# Side-chain changes in a minibinder against an NtrC family response regulator

The target is a DNA-binding NtrC family response regulator from Pseudoxanthomonas, possibly a single domain of it.

Target sequence: MEKVRRVLFVEDEPDIAEVVADALSSEGFEVCVAANGRDALELLHTGIPFDSVITDVSMPDGVSGIDVAHEAARLNPAAKIIVASGHQLGHLPQLPERFEFIPKPYRLMGLLNAIS

Starting minibinder sequence: MRRRRFRDPDLEELLEIARRYRDLFRRRYDRYERGRERVPNGGRTQRRLDRLIRRLRRARSPEERRRRFERFYRTALNVLPLFFDVEEEIRRLQ

Backbone model:
Amino acid sequence: MEKVRRVLFVEDEPDIAEVVADALSSEGFEVCVAANGRDALELLHTGIPFDSVITDVSMPDGVSGIDVAHEAARLNPAAKIIVASGHQLGHLPQLPERFEFIPKPYRLMGLLNAIS
Amino acid sequence: MRRRRFRDPDLEELLEIARRYRDLFRRRYDRYERGRERVPNGGRTQRRLDRLIRRLRRARSPEERRRRFERFYRTALNVLPLFFDVEEEIRRLQ
Repeated sequence: MEKVRRVLFVEDEPDIAEVVADALSSEGFEVCVAANGRDALELLHTGIPFDSVITDVSMPDGVSGIDVAHEAARLNPAAKIIVASGHQLGHLPQLPERFEFIPKPYRLMGLLNAIS
Repeated sequence: MRRRRFRDPDLEELLEIARRYRDLFRRRYDRYERGRERVPNGGRTQRRLDRLIRRLRRARSPEERRRRFERFYRTALNVLPLFFDVEEEIRRLQ
């Protein structure tokens, strides 16, 4: 039996989170949503393995999506890490090449293609 | 309700604006339903926009109207770009 792929999706805008989580679930993923970086880190530290992490860079609680991405990669070196960033992309130097970068606003189909 | 109450001109203007954004999505969703690409959960998104418009229609005060229009507008601006380039679609209608 094929293992269900688990995704941590970090997004502070509820409308976006709902649409994206529904689409990911429709594609067969098990989705956990975190509205901020602190909640994302808590989920990562529960011991539940995530096969993929999708995170927004800027979040309201002072924990950046970059911090979440690094912690996810540390906990699961094989995890697929997708970082979504807006106009501030030019201020994100020195990200690991294994992290996939998606500019905001992203298309839902583009995100689904990146995570598959 | 329109049948039993005088119409609020500001509400009708906000409803017209909201319907234009909903219609941008609906036209795009209809094209994808007929085309090669699928719009994941497009029907749910359409129903959500329709629900928000219905809530705006039932606003009973200027403050409630502003809040519900802002809710619709924020939702549309956050969600529509997931499906298409909103600025490009607006330019095509001009």

All structures and binding outcomes described here are computational predictions, and none comes from an assay.

## 1. Arg74→Lys

The starting design serves as the template, the current best against which a change is judged. Its Arg74, in helix 3, only grazes the target's Glu13 and Asp15. For Arg74→Lys, the predicted verdict is inconsequential. Lysine forms a salt bridge with target Glu13, but exchanging one positive side chain for another seems to add little, and the template keeps arginine.

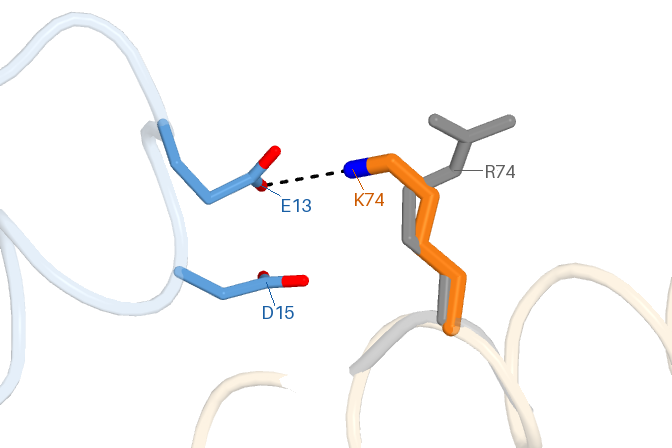
Arg74→Lys beside target Glu13 and Asp15, with the old side chain in gray, the new one in orange and the target's residues in blue. Here and below, any dashes link polar atoms that lie close in one sampled model; some don't hold up in repeat predictions, and the text doesn't count them.

## 2. Phe84→Tyr

The binder's Phe84, in the loop after helix 3, makes only slight contact with target Arg107. Introduce Phe84→Tyr and the prediction is a decline in binding. The new residue makes a backbone hydrogen bond to target Arg107, and binder Tyr32 meets target Met109, but the salt bridge from binder Arg71 to target Asp15 disappears. That loss may outweigh the gains. Phenylalanine stays.

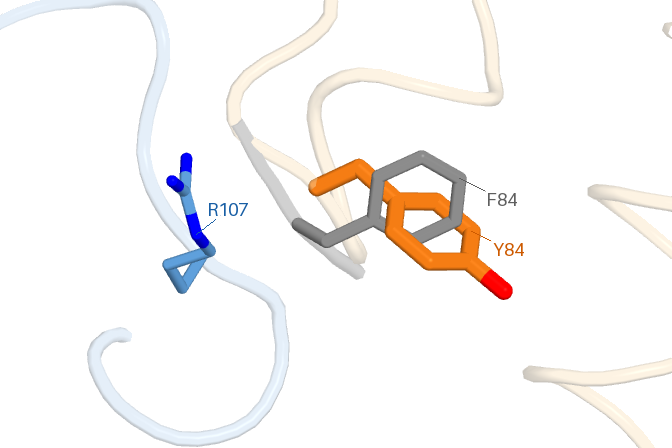
Phe84→Tyr with target Arg107.

## 3. Asn78→Tyr

Asn78, in the binder's helix 3, hydrogen-bonds to target Glu13 and lies against target Ile16. In this binder, Asn78→Tyr reduces predicted binding. The ring reaches the target's Ile16, Val20, Lys104 and Tyr106, hydrogen-bonding to the last, but the binder shifts. Although it gains some packing elsewhere, it loses hydrogen bonds to the target's Glu13, Asp15 and Arg107. Accommodating tyrosine apparently costs more than its contacts return, and the change is dropped.

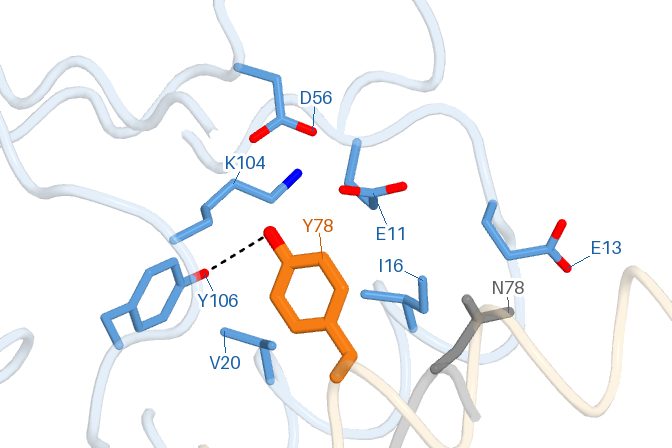
Asn78→Tyr among the target's Glu13, Ile16, Val20, Lys104 and Tyr106.

## 4. Pro81→His

Pro81, late in the binder's helix 3, makes a backbone hydrogen bond to target Arg107. Pro81→His is computed to be beneficial. Histidine keeps that bond and also rests against target Pro105. Binder Arg48 and Leu52 settle against target Asp15, while the hydrogen bonds from binder Thr75 and Asn78 are lost. The gain may come from the added packing, or from relieving a helix of proline, which has no backbone NH to donate. This design becomes the template.

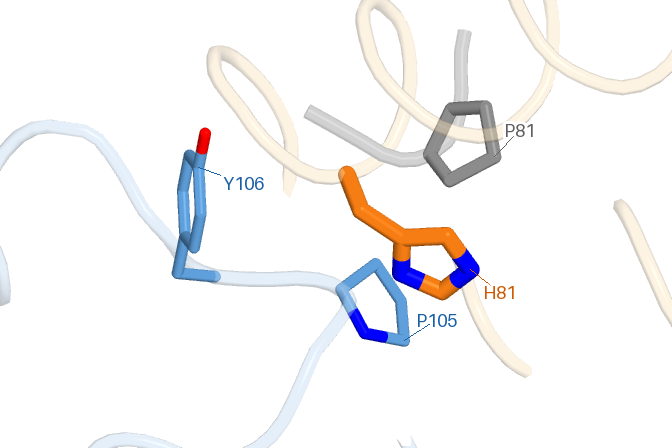
Pro81→His beside target Pro105 and Tyr106.

## 5. Asn78→Phe

In the new template, the binder's Asn78 touches only target Ile16. With Asn78→Phe comes a predicted improvement in binding. The ring covers the target's Ile16, Val20 and Tyr106, a largely nonpolar patch, though binder Asn41 loses its hydrogen bond to target Ser26. Phenylalanine probably suits the patch because it has no hydroxyl to accommodate. Tyrosine, however, was tried when asparagine still had a hydrogen bond to lose, so the hydroxyl may not be the whole difference. Phe78 is carried forward.

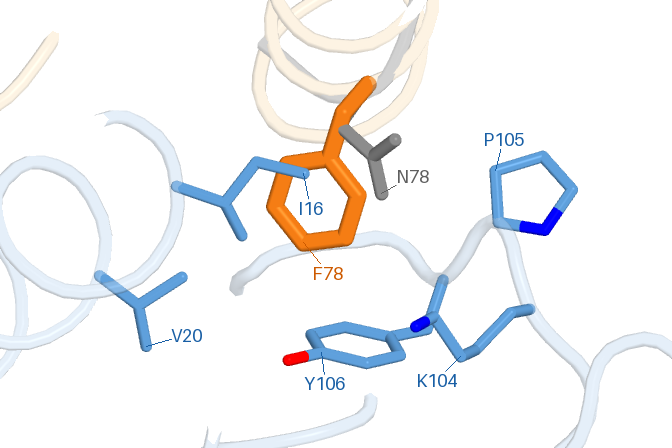
Asn78→Phe with the target's Ile16, Val20, Lys104, Pro105 and Tyr106.

## 6. Phe84→Arg

The binder's loop residue Phe84 still only brushes target Arg107. Phe84→Arg sharply reduces modelled binding. Arginine makes no more contact than phenylalanine did. Binder Arg48 loses its salt bridge to target Asp15 and gains one to target Asp22, while binder Asp85 pairs with target Arg107. Repulsion between the new arginine and target Arg107 could contribute, but the contacts do not explain so large a loss. The template is unchanged.

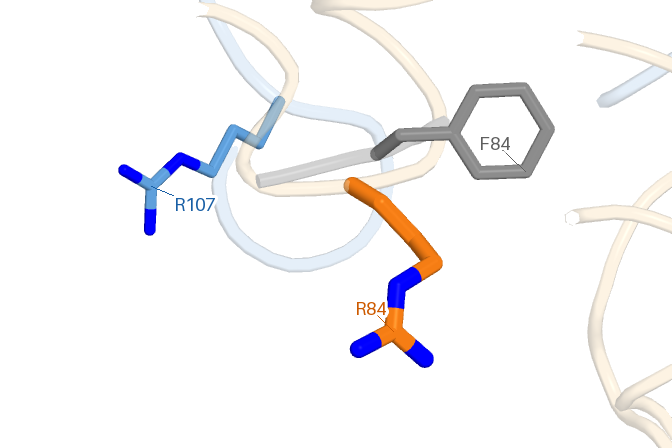
Phe84→Arg with target Arg107.

## 7. Arg44→Tyr

Arg44, in the binder's helix 2, forms a salt bridge with target Asp22. The computed verdict on Arg44→Tyr is that it is detrimental. Tyrosine lies against the target's Glu18 and Asp22 and hydrogen-bonds to Glu18. A neutral ring is probably a poorer partner than a positive side chain for this acidic stretch of target helix, so arginine remains.

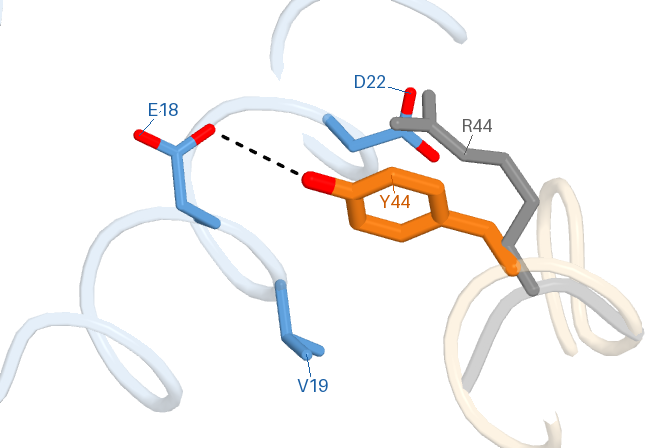
Arg44→Tyr beside the target's Glu18, Val19 and Asp22.

## 8. Arg38→Asn and Leu82→Glu

The binder's loop residue Arg38 forms a salt bridge with target Glu27. Its Leu82, in helix 3, contacts the target's Tyr106 and Leu108 and shares a backbone hydrogen bond with Leu108. Make both Arg38→Asn and Leu82→Glu and predicted binding falls steeply. The binder can no longer be placed reliably on the target, so no new contacts can be described. Losing a charge pair and putting a carboxylate on a nonpolar surface are both plausible causes, which this design cannot separate. Neither change is kept.

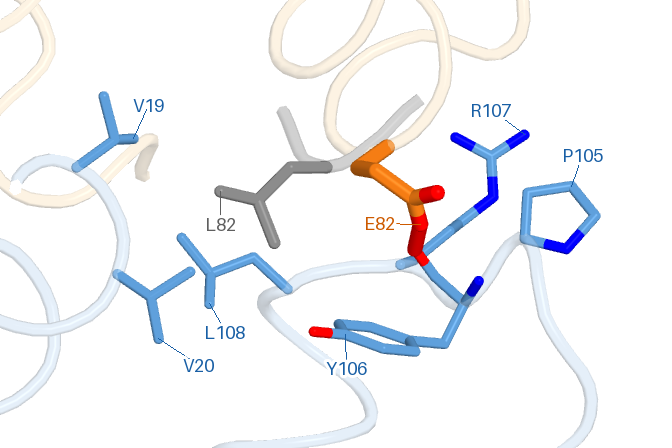
Leu82→Glu with the target's Val19, Val20 and Pro105 through Leu108.

## 9. Arg48→Glu and Phe84→Leu

Arg48, in the binder's helix 2, forms salt bridges with the target's Asp15 and Glu18, while binder Phe84 skims target Arg107. Together, Arg48→Glu and Phe84→Leu greatly reduce predicted binding. Glutamate puts negative charge close to both acidic residues, and leucine remains at the margin of the interface. Turning attraction into repulsion is a likely cause, but position 84 is sensitive too and may share the responsibility. Both changes are discarded.

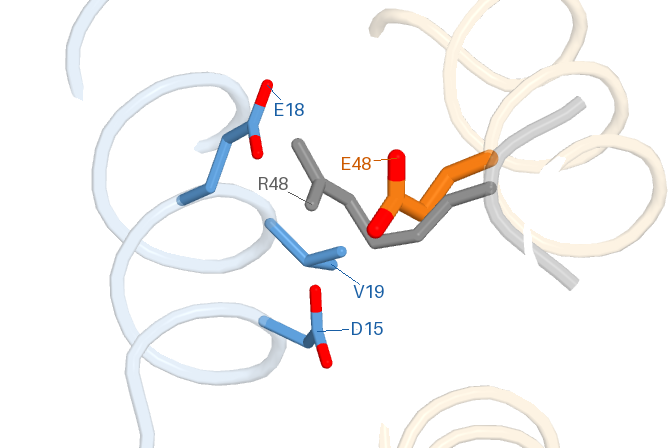
Arg48→Glu facing the target's Asp15, Glu18 and Val19.

## 10. Arg38→Lys and Leu82→Tyr

In the template, binder Arg38 pairs with target Glu27, and binder Leu82 sits against the target's Tyr106 and Leu108. Arg38→Lys with Leu82→Tyr is predicted to be strongly detrimental. Lysine finds no lasting partner. Tyrosine keeps the backbone bond and extends to the target's Val19, Val20, Ala23 and Arg107. The lost salt bridge, a hydroxyl in nonpolar surroundings, or both may outweigh this wider contact. The template stands.

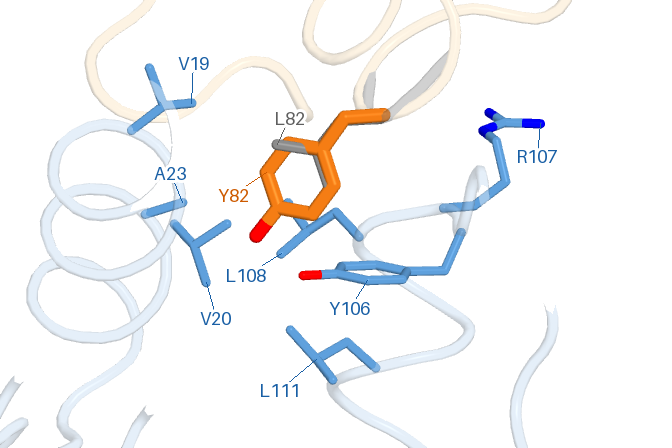
Leu82→Tyr among the target's Val19, Val20, Ala23, Tyr106, Arg107, Leu108 and Leu111.

## 11. Leu82→Arg

Here the binder's Leu82, which contacts target Tyr106 and Leu108, is changed alone. Introduce Leu82→Arg and the result is a large decline in computed binding. As in the design containing Glu82, no dependable bound arrangement emerges. The nonpolar surface beneath this position probably cannot compensate a charged group for the water it sheds. Leucine is retained.

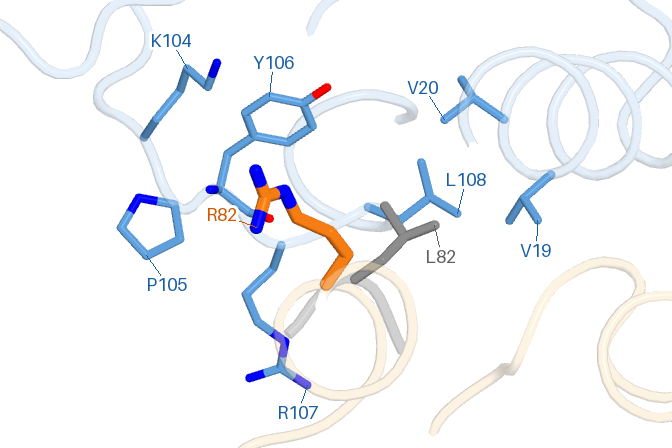
Leu82→Arg with the target's Val19, Val20 and Lys104 through Leu108.

## 12. Pro40→Leu

Pro40, in the binder loop before helix 2, rests against the target's Ala23 and Leu108. In this binder, Pro40→Leu weakens predicted binding. Leucine makes no persistent contact with the target, although binder Asn41 regains its hydrogen bond to target Ser26. Proline's rigid ring may hold the loop against the surface in a way that a flexible nonpolar residue cannot. Proline stays.

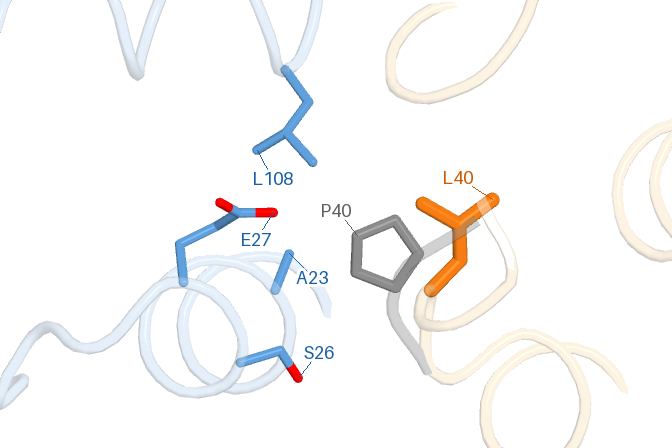
Pro40→Leu near the target's Ala23, Ser26, Glu27 and Leu108.

## 13. Asn41→Ala and Leu82→Phe

The binder's loop residue Asn41 touches target Asp22 and hydrogen-bonds to its backbone, while binder Leu82 meets the target's Tyr106 and Leu108. The predicted verdict on Asn41→Ala with Leu82→Phe is favorable. Alanine keeps the contact but gives up the hydrogen bond. Phenylalanine preserves leucine's interactions and adds the target's Val19, Val20, Ala23, Arg107 and Leu111. Elsewhere, binder Pro40 reaches target Glu27 and binder Asp85 forms a salt bridge with target Arg107. Fuller coverage of the nonpolar surface is a plausible reason for the gain, though neither change is isolated. Both enter the template.

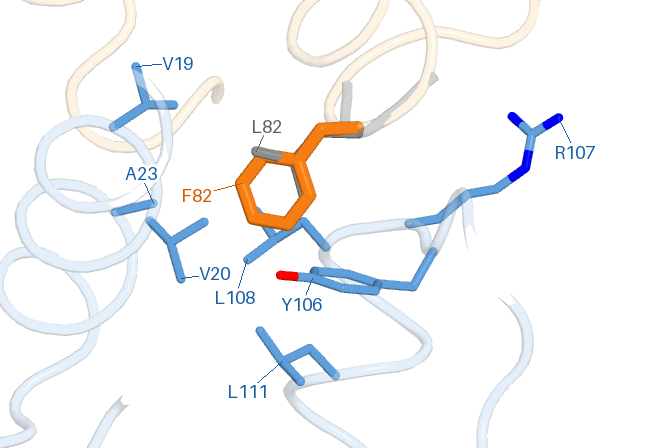
Leu82→Phe among the target's Val19, Val20, Ala23, Tyr106, Arg107, Leu108 and Leu111.

## 14. Phe82→Tyr

The binder's Phe82 now spans the target surface from Val19, Val20 and Ala23 to Tyr106, Arg107, Leu108 and Leu111. Add a hydroxyl through Phe82→Tyr and modelled binding declines. The backbone bond to target Leu108 survives, but contact with target Ala23 and Leu111 is lost. The site appears to prefer a wholly nonpolar ring, which suggests that tyrosine also contributed to the loss in design 10. Phenylalanine is kept.

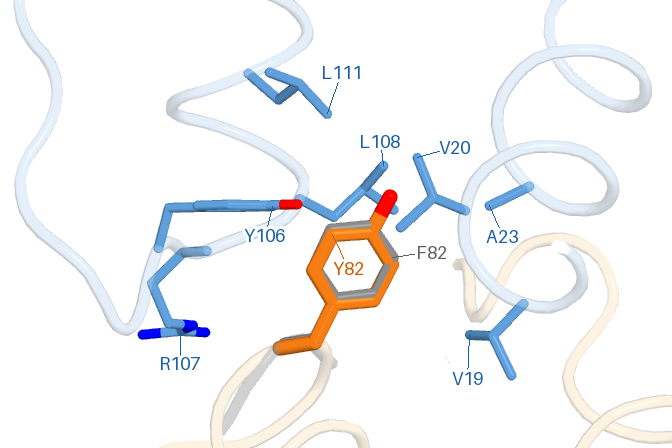
Phe82→Tyr with the target's Val19, Val20, Ala23, Tyr106, Arg107, Leu108 and Leu111.

## 15. His81→Leu

His81, in the binder's helix 3, lies against target Pro105. His81→Leu does not appreciably alter predicted binding. Leucine makes the same contact, along with a backbone hydrogen bond to target Arg107. The earlier gain over proline therefore seems not to depend on histidine's particular chemistry. The template keeps histidine.

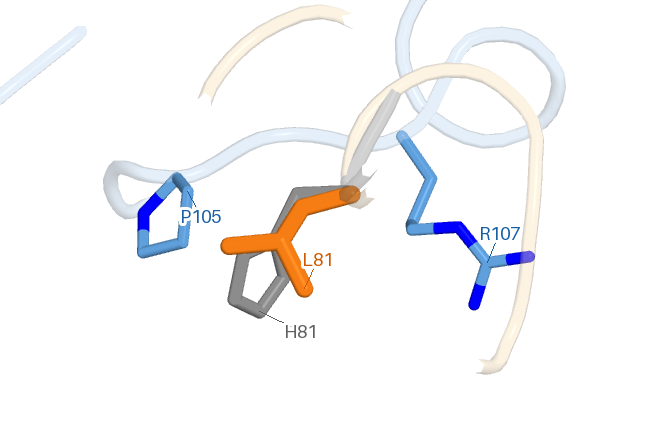
His81→Leu beside target Pro105 and Arg107.

## 16. Phe84→Trp

The binder's Phe84 remains at the rim of the interface, in glancing contact with target Arg107. Phe84→Trp is computed to be detrimental. The larger ring engages the target no further, so the contacts leave the loss unexplained. Phenylalanine may support the binder's own structure, and it stays in place.

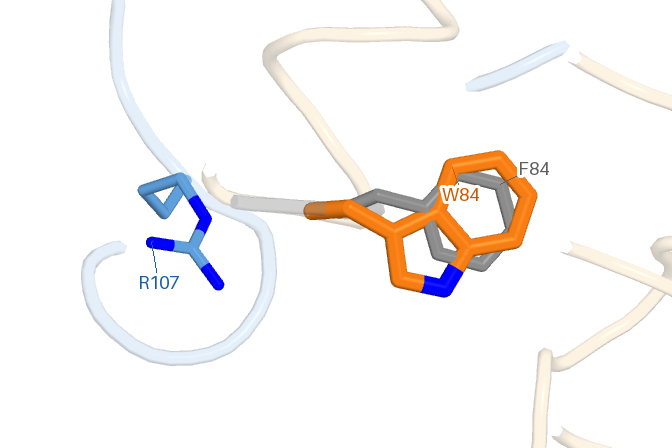
Phe84→Trp with target Arg107.

## 17. Ala41→Ser

The binder's loop residue Ala41 touches target Asp22. Introduce Ala41→Ser and there is essentially no shift in predicted binding. Serine restores the hydrogen bond that asparagine made to the backbone of target Asp22. The bond seems to be worth little, perhaps because water can satisfy the same groups. Alanine remains.

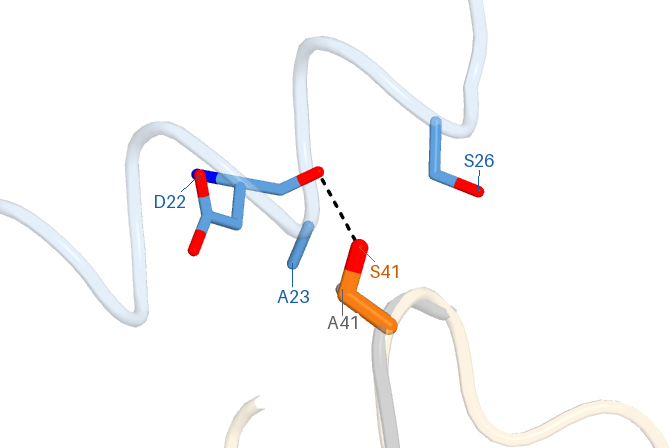
Ala41→Ser near the target's Asp22, Ala23 and Ser26.

## 18. Gln46→Leu and His81→Leu

Gln46, in the binder's helix 2, has no lasting contact with the target, while binder His81 meets target Pro105. In this binder, Gln46→Leu with His81→Leu leaves predicted binding about the same. Leu46 also stays clear of the target, and Leu81 keeps the contact with target Pro105. Since His81→Leu is neutral alone, the change at position 46 probably matters little. Neither is adopted.

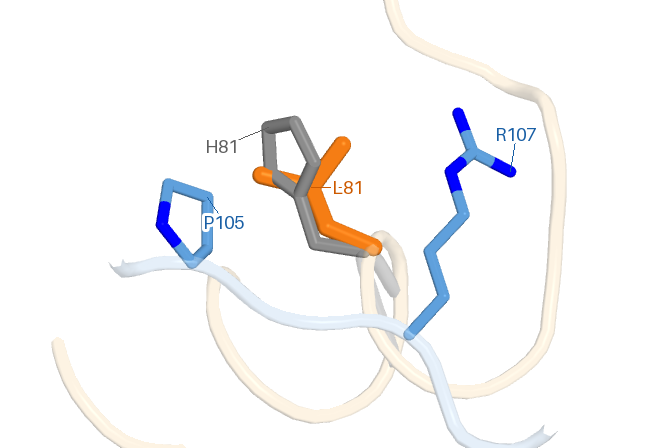
His81→Leu with target Pro105 and Arg107.

## The final design and the target's preferences

The best design overall is design 13, which carries Asn41→Ala, Asn78→Phe, Pro81→His and Leu82→Phe. Its predicted binding is far better than that of the starting design, and its interface is modelled with confidence.

Final sequence: MRRRRFRDPDLEELLEIARRYRDLFRRRYDRYERGRERVPAGGRTQRRLDRLIRRLRRARSPEERRRRFERFYRTALFVLHFFFDVEEEIRRLQ

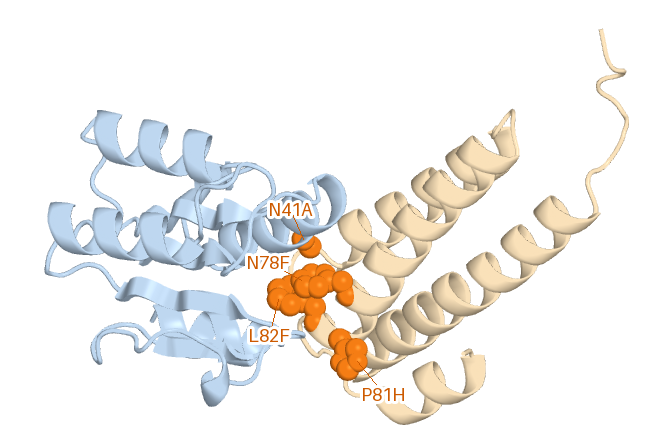
The final complex, with the target in pale blue, the binder in pale orange and the side chains that differ from the start as orange spheres.

The predictions favor a nonpolar center on the binder's helix 3. Phe78 covers the target's Ile16, Val20 and Tyr106, while Phe82 fills the surface between target Val19 and Leu111 and shares a backbone hydrogen bond with target Leu108. Binder Val79 and Phe83, never varied, extend this packing over target Val19. At binder position 81, histidine or leucine serves against target Pro105.

Around that center, the predictions favor complementary charge. Binder Arg48 pairs with the target's Asp15 and Glu18, and Arg44 lies against target Asp22. Binder Arg38, Arg71 and Asp85 pair with the target's Glu27, Asp15 and Arg107, respectively, although of these five charged residues only Arg44 was changed alone. In the binder's loops, proline is preferred at 40 and phenylalanine at 84, while 41 accepts alanine or serine.

The predictions disfavor charge or a hydroxyl at binder position 82, tyrosine at 44 or 78 and, probably, an acidic side chain facing the target's Asp15 and Glu18. They also caution against replacing binder Phe84 merely because it makes little contact. On this target, an added hydrogen bond or salt bridge is no assurance of better predicted binding, and the gains accompany closer coverage of its nonpolar surface.